Engineer: The target is the CRISPR system Cms protein Csm2 from Bacillota: MGKCRICGKQTFGDYQYCRQCNSAQKGGRQPERGDRRHYGSTSSYTGRSGNPSSGLNSDYLKDGYFNEKGYLRKEIYTSEAELVAAVLSTKGMTRASLRRFYNKLRGIYSRFKDTRNFEEIKSVLYSFYPNAADAVSKNNNIPVEFRTFINVNVNLAEKDPDHLHGFVEHFQSVIAYFKESGYRR

The starting binder is a nanobody, numbered sequentially along its chain: QWQLVESGGGLVQAGGSLRLSCTASGFTLSTYATGWYRQTAGNEREWVAFISSGGRPNYADSVEGRFTISRDNAKNTVYLQMNSLKPEDTAVYYCAAGDNVEILKRNPLYWGQGTPVTVSS

Computed backbone of the complex, before any changes:
């Protein structure tokens, strides 16, 4: 593990953008960039020297969408959304691809509000699983971490309409924090 | 036609209990957030307790521990069990529904007609 963030390295070794940046060049071989890096900057996320390229771990959304009083947790609008946005940006996701999947989710939610038939909606919601898997396999700009994001959130969203609403709010927040990487191939 | 019909209000002595019911017709309560507001004379309606579409209850601080909200999906009915009633709980109680708890607390889509509750000292 190095940086490209390599940046890097420069890169800030504990950090925010650098060394790992060479991994943005996919293709099965090492990225063209050097190392440093790491990842990412700054203080705006709680990344440790740990590796943003390792993606979303088992702590991501471990508490679900709701707090003890049944309201949507602040963290799905803030730290957890910022984490997803940073991970996907570091891995080369484009805003256009991310918005395309969000638009599909909004259409599903709109259909639910019109029909109030959640069982019907669940069958459409399940199509996210193969759609994300297929997108990752066919598009170098859609990282495996996006598939993880989709899988975790669809598993939550299928539980009831409250969770579907939580997915919509969380995904919207991810898009709001998302910044495309300046490095692309 | 869509409507919410409350029942169960009445006169009760302080320390007593009442159970309010709100039955929906024309729509399925379990796909909405539902719950209760109350209004005392000269004041605006205040929220009391809500239950989300997924069954998660939420209570105003003034009633937490004394009131319990529940829902029976087979009867399309939401209940408010009110225990340890105080004279300050005297109000007209309104059933309300909205898309989610956040909307219900701000701008409910549907209202019932209200059921009066009087708690005598």
């Amino acid at each position: 593990m190095g940086k490209c963030r390599i940046c890097g390295k420069q890169t800030f070794g504990d950090y925010q953008y650098c060394r790992q940046c060479n991994s943005a060049q996919k293709g099965g071989r090492q990225p063209e960039r050097g190392d440093r890096r790491h990842y990412g900057s700054t203080s705006s996320y709680t990344g440790r020297s740990g590796n943003p390229s390792s993606g979303l771990n088992s702590d991501y959304l471990k508490d679900g969408y709701f707090n003890e009083k049944g309201y949507l947790r602040k963290e799905i609008y803030t730290s957890e959304a910022e984490l997803v946005a940073a991970v996907l940006s570091t891995k080369g996701m484009t805003r256009a691809s991310l918005r395309r999947f969000y638009n599909k989710l909004r259409g599903i939610y709109s259909r639910f509000k019109d029909t109030r038939n959640f069982e019907e909606i669940k069958s459409v919601l399940y199509s996210f699983y193969p759609n994300a898997a297929d997108a990752v396999s066919k598009n170098n700009n859609i990282p495996v971490e996006f598939r993880t994001f989709i899988n975790v959130n669809v598993n939550l969203a299928e539980k009831d309409p409250d969770h579907l609403h939580g997915f919509v709010e969380h995904f919207q927040s991810v898009i709001a924090y998302f910044k495309e990487s300046g490095y692309r191939r | 036609q869509w409507q919410l019909v409350e029942s169960g209000g009445g006169l009760v002595q302080a320390g007593g209990s009442l159970r309010l019911s709100c039955t929906a017709s024309g729509f399925t309560l379990s796909t909405y957030a539902t719950g209760w507001y109350r209004q005392t004379a000269g004041n605006e309606r205040e929220w009391v307790a809500f239950i989300s579409s997924g069954g998660r209850p939420n209570y105003a601080d003034s009633v937490e521990g004394r009131f319990t909200i529940s829902r029976d999906n087979a009867k399309n009915t939401v209940y408010l069990q009110m225990n340890s009633l105080k004279p300050e709980d005297t109000a007209v109680y309104y059933c309300a529904a909205g898309d989610n708890v956040e909307i219900l607390k701000r701008n409910p889509l549907y209202w019932g007609q209200g059921t009066p509750v009087t708690v005598s000292s």

Analyst: All structures and effects here come from computation, and none from experiment.

Engineer: Were the binder to carry I103E, how would it fare relative to the starting sequence?

Analyst: Likely better. Neither side chain at this CDR3 position keeps a stable contact with the target. The binder shifts, and its framework D61 loses a salt bridge to target K69, so the contacts don't explain the gain. This candidate becomes the parent sequence.

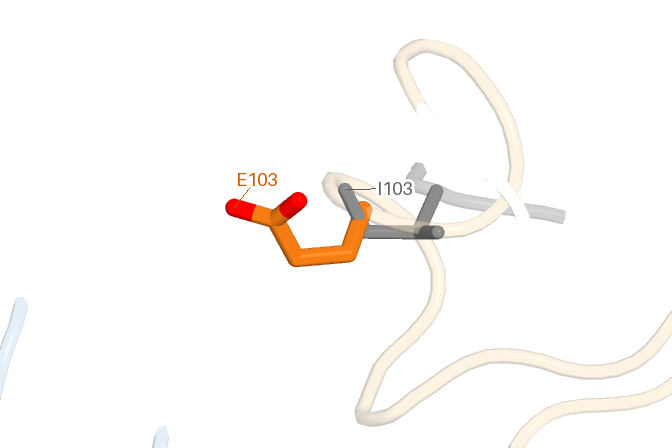
I103E, with no target residue near enough to draw; close-ups show the old side chain in gray, the new in orange and target residues in blue. Dashes in these pictures mark polar contacts in a single prediction; only those that persist from model to model count as bonds in the text.

Engineer: Is the T31E variant a stronger binder?

Analyst: No, it's predicted to be far weaker. In CDR1, T31 rests against target F112 and R116, and its backbone hydrogen-bonds to that arginine. Glutamate might seem a good partner for arginine, but the candidate has no reliable docked structure, leaving the cause unclear. The parent sequence stays.

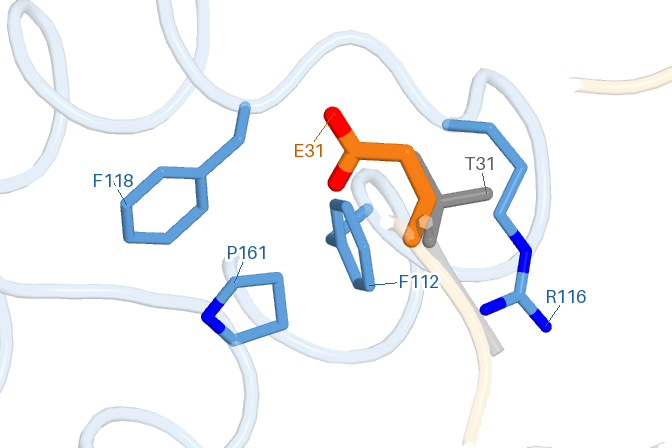
T31E with target F112, R116, F118 and P161.

Engineer: If you tried Y32W/R56Y, what would you anticipate for binding?

Analyst: A predicted decline, so neither is kept. In CDR1, W32 still lies against target R116 but lacks the tyrosine's hydrogen bond. In CDR2, R56 touches target F66 and G70 and forms salt bridges with D160 and D162, whereas Y56 meets target Y15 and R19. Losing the charge pairing plausibly hurts, though both mutations may contribute.

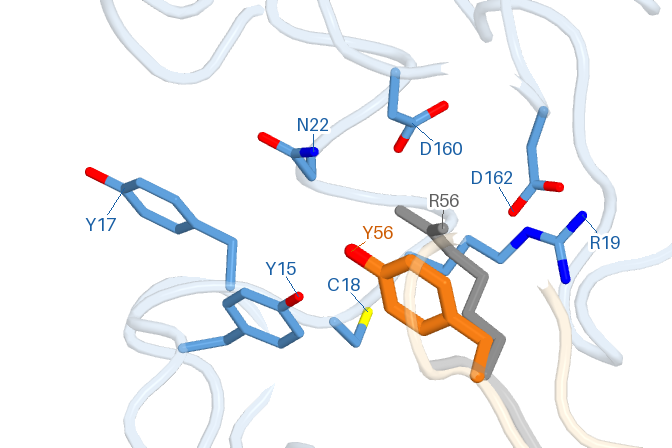
R56Y with target Y15, R19, D160 and D162, the old binder overlaid on the new pose.

Engineer: How would K105R fare against the parent sequence?

Analyst: Likely on par. In CDR3, K105 both touches and hydrogen-bonds to target Y71. Arginine, in a shifted pose, keeps only the packing, which suggests that this hydrogen bond adds little. Lysine stays.

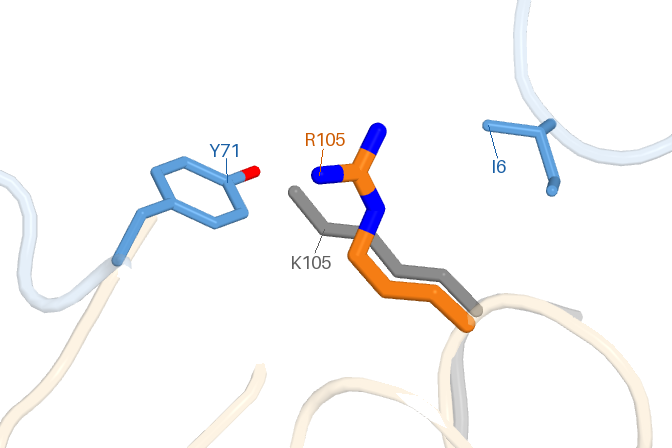
K105R with target I6 and Y71, the old binder overlaid on the new pose.

Engineer: Does S53Y/K105L bind more strongly?

Analyst: No, it's modelled as weaker and is dropped. In CDR2, S53 sits against target P161 and hydrogen-bonds to D162 through both side chain and backbone. Y53 touches target D160 and P161 but retains only its backbone bond. Binder L105 still meets target Y71, without a hydrogen bond. The binder moves and gains contacts with target K69 and Y71, apparently too little to compensate. Neither mutation can be singled out.

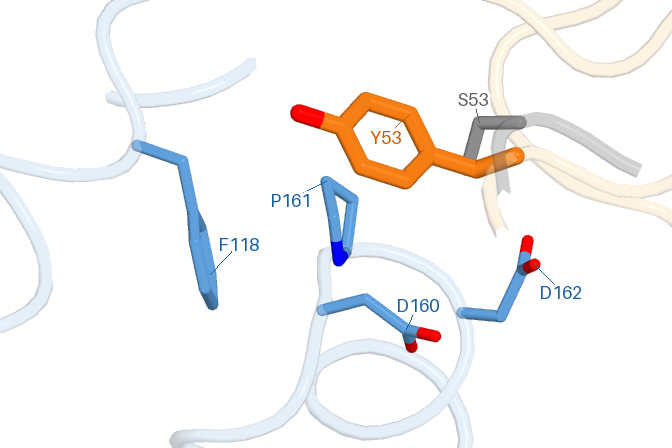
S53Y with target D160, P161 and D162, the old binder overlaid on the new pose.

Engineer: What would you anticipate from P57T/N100F?

Analyst: A large predicted improvement, and both enter the parent sequence. CDR2 position 57 only grazes target K69 either way. In CDR3, F100 trades the asparagine's hydrogen bonds to target Y109 and H165 for packing against both rings. As the binder resettles, its F50 and V101 replace N58 and K105 against target Y71. Aromatic packing could help, as could freeing the backbone from proline, but the effects aren't separated.

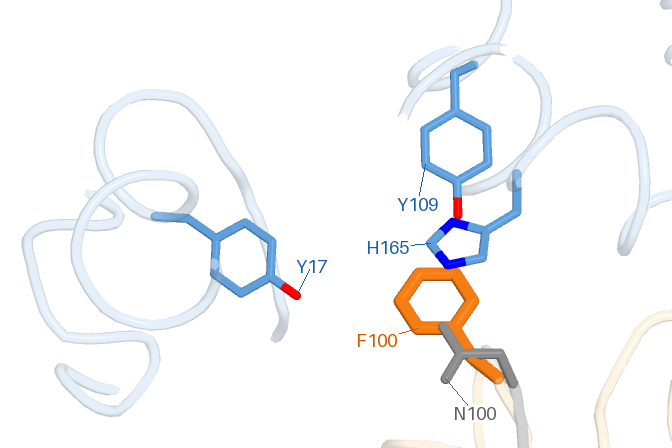
N100F with target Y17, Y109 and H165, the old binder overlaid on the new pose.

Engineer: Were the binder now to carry F100N/K105M, how would it fare?

Analyst: Likely better. The restored N100 hydrogen-bonds to target Y109 and H165 again. Binder K105 has no lasting contact in the parent sequence, while M105, in an altered pose, lies against target Y17 and Y71. A flexible, nonpolar chain plausibly suits those rings, though the gain belongs to the pair. The parent sequence now carries P57T/I103E/K105M.

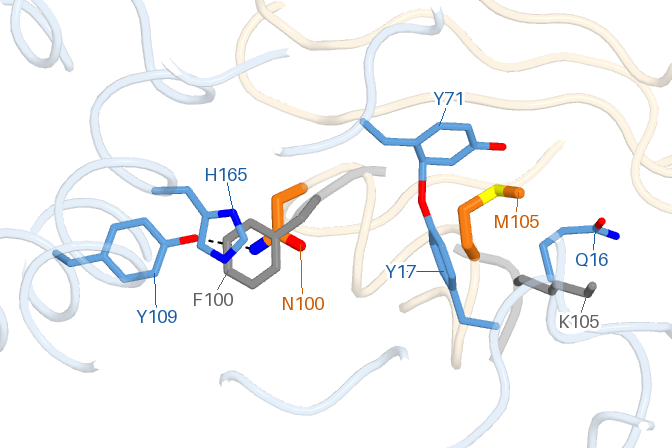
F100N/K105M with target Y17, Y71, Y109 and H165, the old binder overlaid on the new pose.

Engineer: Is the V101L variant stronger?

Analyst: No, it's predicted to be weaker. Both side chains at this CDR3 position touch target Y71, but with leucine the binder shifts and its E102 loses contact with target L72. The longer side chain may fit less neatly, and valine stays.

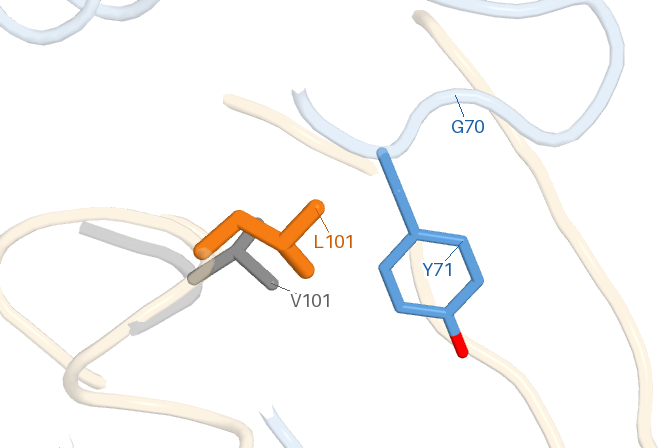
V101L with target G70 and Y71.

Engineer: What would you expect from S52Y/V101L?

Analyst: A steep predicted decline, so both are set aside. In the parent sequence, CDR2's S52 hydrogen-bonds to target D162, and V101 meets target Y71. This candidate can't be placed on the target with confidence. Since V101L alone costs less, S52Y probably adds to the damage, perhaps because a ring can't fit where serine does.

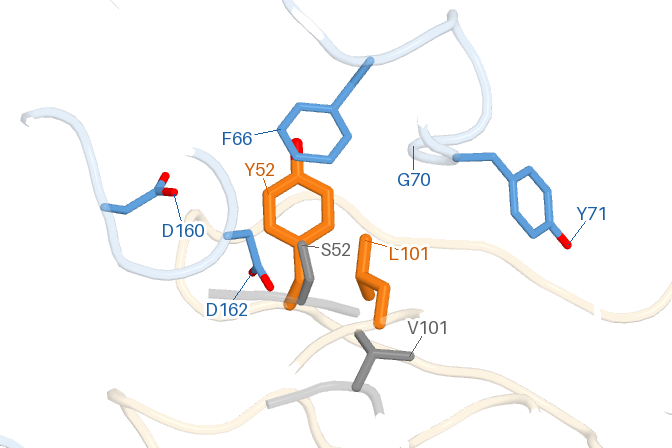
S52Y/V101L with target F66, G70, Y71, D160 and D162.

Engineer: How would T31M compare with the parent sequence?

Analyst: Likely about level. M31 preserves the contact with target F112 and the backbone hydrogen bond to R116, and adds packing against that arginine. Meanwhile the pose changes and binder E102 leaves target H165. The gain and loss may cancel, and threonine is retained.

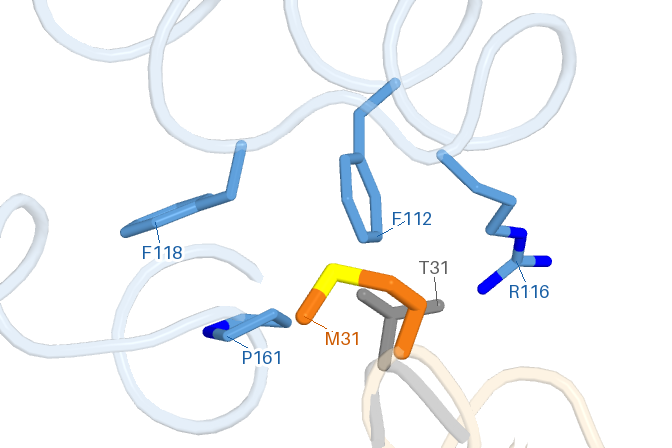
T31M with target F112, R116, F118 and P161.

Engineer: Does R56Y alone make a stronger binder?

Analyst: No, the prediction is a much weaker one. Tyrosine still covers target F66 and G70, but the salt bridges to D160 and D162 disappear. In the shifted pose, binder N100 loses its hydrogen bond to target H165, and binder E102 nears the like-charged target E169. The acidic patch appears to need a positive partner, so R56 stays.

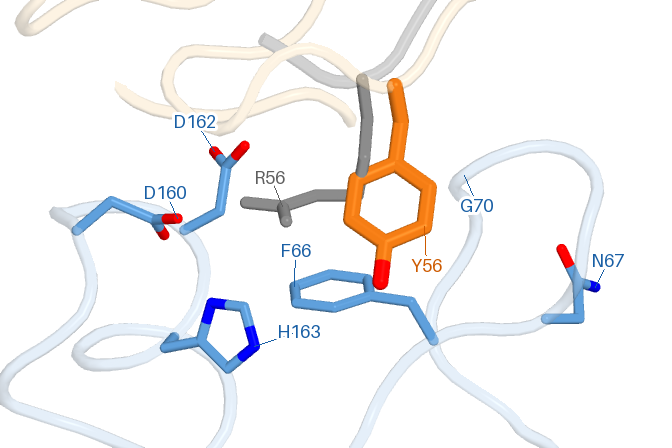
R56Y with target F66, G70, D160 and D162.

Engineer: If you tried D99H/E102D, what would you anticipate?

Analyst: A decline in predicted binding. Both sit in CDR3. H99 still touches target K113 but loses the aspartate's salt bridge to R116. Binder E102 reaches target L72 and H165, while the shorter D102 keeps only H165 and lies near target E169. Lost attraction and added repulsion could each matter, and neither mutation is kept.

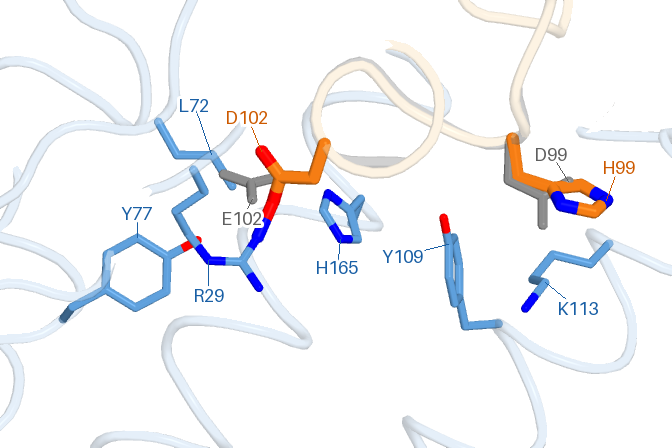
D99H/E102D with target L72, K113 and H165, the old binder overlaid on the new pose.

Engineer: Were the binder to carry G54Y/D99S, how would it do?

Analyst: Likely far worse, so the parent sequence stands. In CDR2, the G54 backbone hydrogen-bonds to target D162. Tyrosine exchanges that for packing against target F66, D160, D162 and H163. Binder S99 offers target R116 a hydrogen bond in place of a salt bridge. The binder moves, and its T31 and S52 lose their hydrogen bonds. Crowding, lost charge or both may be responsible.

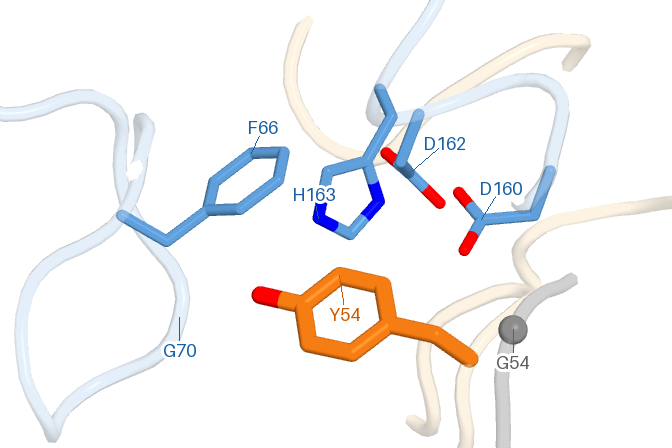
G54Y with target F66, D160, D162 and H163.

Engineer: Is Y32Q/E102H a stronger binder?

Analyst: No, it's expected to be weaker and isn't adopted. Q32 hydrogen-bonds to target R116 but lacks the ring that lies against it. Binder H102 keeps target H165 and swaps L72 for Q25. With the change of pose, binder T31 and N100 lose hydrogen bonds to target R116 and H165, respectively. The ring's contact with arginine may matter, but it isn't tested alone.

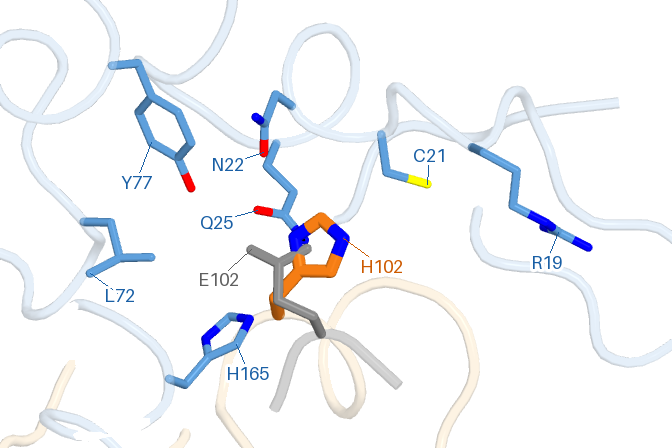
E102H with target Q25, L72 and H165.

Engineer: What outcome would you anticipate for S53N/R106W?

Analyst: A large predicted decline. N53 stays against target P161 but loses all the serine's hydrogen bonds to D162. In CDR3, R106 only brushes target N22, whereas tryptophan spreads over target T11, Y15, Y17, C18, R19 and N22 as the binder shifts. That broad contact seemingly can't replace the bonds to D162, or may itself draw the binder out of place. Neither is carried forward.

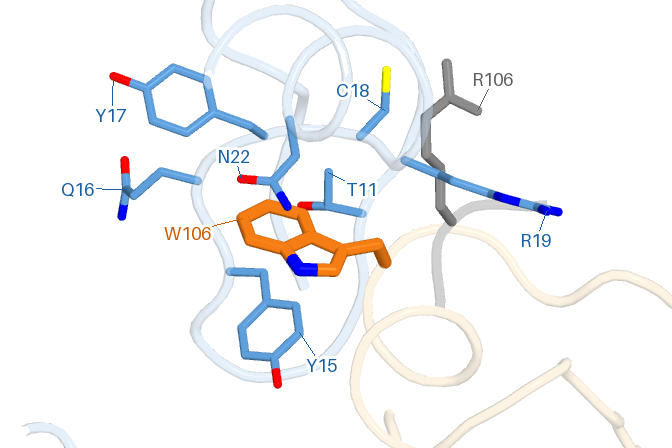
R106W with target T11, Y15, Y17, C18, R19 and N22.

Engineer: How would S53L/T57Q fare relative to the parent sequence?

Analyst: Likely on par, so nothing changes. L53 gives up the serine's side-chain hydrogen bonds but keeps its backbone bond to target D162, and touches F112 as well as P161. Binder Q57, like threonine, scarcely reaches target K69. In the adjusted pose, binder R56 gains a hydrogen bond to target H163 and binder Y32 loses one to target R116. New contacts may be making up for the serine's hydroxyl.

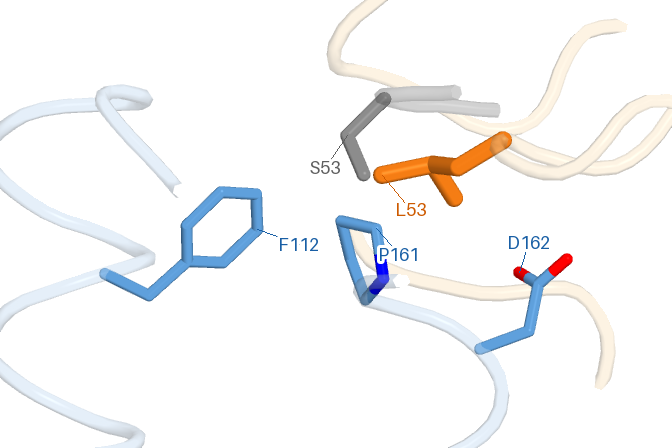
S53L with target F112, P161 and D162.

Engineer: Does T31Y/G54Y bind more strongly?

Analyst: No, it's computed to be far weaker and is discarded. Y31 leaves target F112 and R116 for F118 and P161. Binder Y54 again replaces the glycine's hydrogen bond with packing around target D162, and the displaced binder loses the R56 salt bridges. Both candidates containing G54Y fare very poorly, which suggests little room there, though each has another mutation.

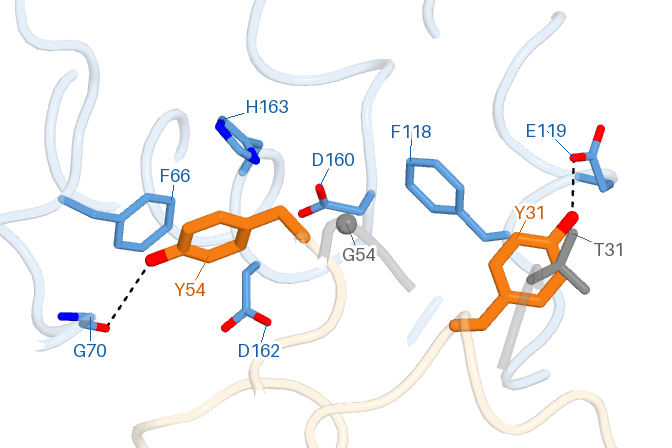
T31Y/G54Y with target F66, F118, D160, D162 and H163.

Engineer: If you tried S52F/V101W, what would you expect?

Analyst: A sharp decline in modelled binding, so neither is kept. F52 touches target G70 and loses the serine's hydrogen bond to D162. Binder W101 extends beyond target Y71 to Q25 and L72. The pose shifts, taking binder F50 off target G70 and Y71 and breaking binder N100's bond to target H165. Excess bulk would fit the other results at both positions.

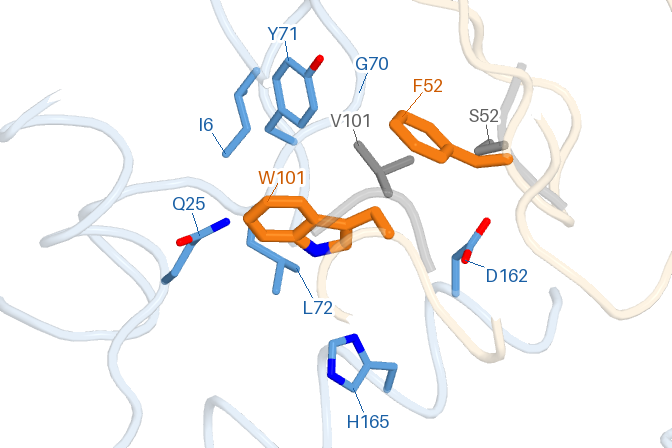
S52F/V101W with target Q25, G70, Y71, L72 and D162.

Engineer: Which candidate is best overall?

Analyst: P57T/I103E/K105M, which is predicted to bind far better than the start and has a confidently modelled interface: QWQLVESGGGLVQAGGSLRLSCTASGFTLSTYATGWYRQTAGNEREWVAFISSGGRTNYADSVEGRFTISRDNAKNTVYLQMNSLKPEDTAVYYCAAGDNVEELMRNPLYWGQGTPVTVSS

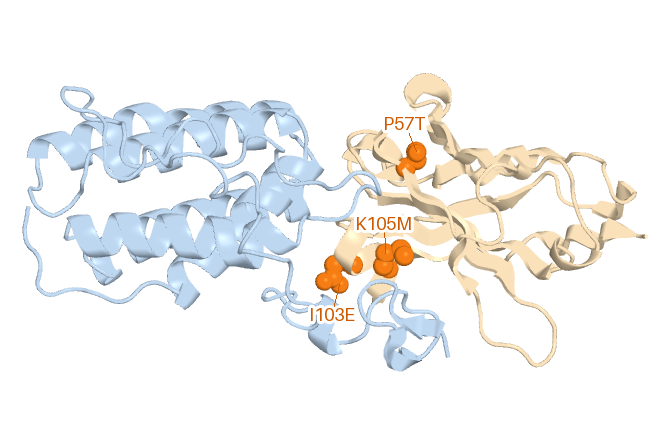
The whole final complex, with the target pale blue, the binder pale orange and the side chains of P57T/I103E/K105M as orange spheres.

Engineer: What does this target want from a binder?

Analyst: The predictions favor a CDR2 that complements target D160 and D162, with positive R56 and small, hydrogen-bonding S52 and G54. Serine suits binder position 53, though leucine is tolerated alongside T57Q. Around target R116, they favor the binder's acidic D99, aromatic Y32 and a backbone hydrogen bond from threonine or methionine at 31.

Target Y71 is best met by the binder's nonpolar F50, compact V101 and flexible M105. Binder N100 bonds to target Y109 and H165, although phenylalanine there also appears in an improved candidate, and binder E102 reaches target L72 and H165. The favored binder also has T57 and E103, for reasons their contacts don't reveal.

The predictions argue against removing the binder's charge at 56 and probably at 99, placing glutamate at 31, enlarging 101, or putting aromatic rings at 52 or 54. A bigger side chain often touches more of this target while the candidate as a whole is predicted to bind less well.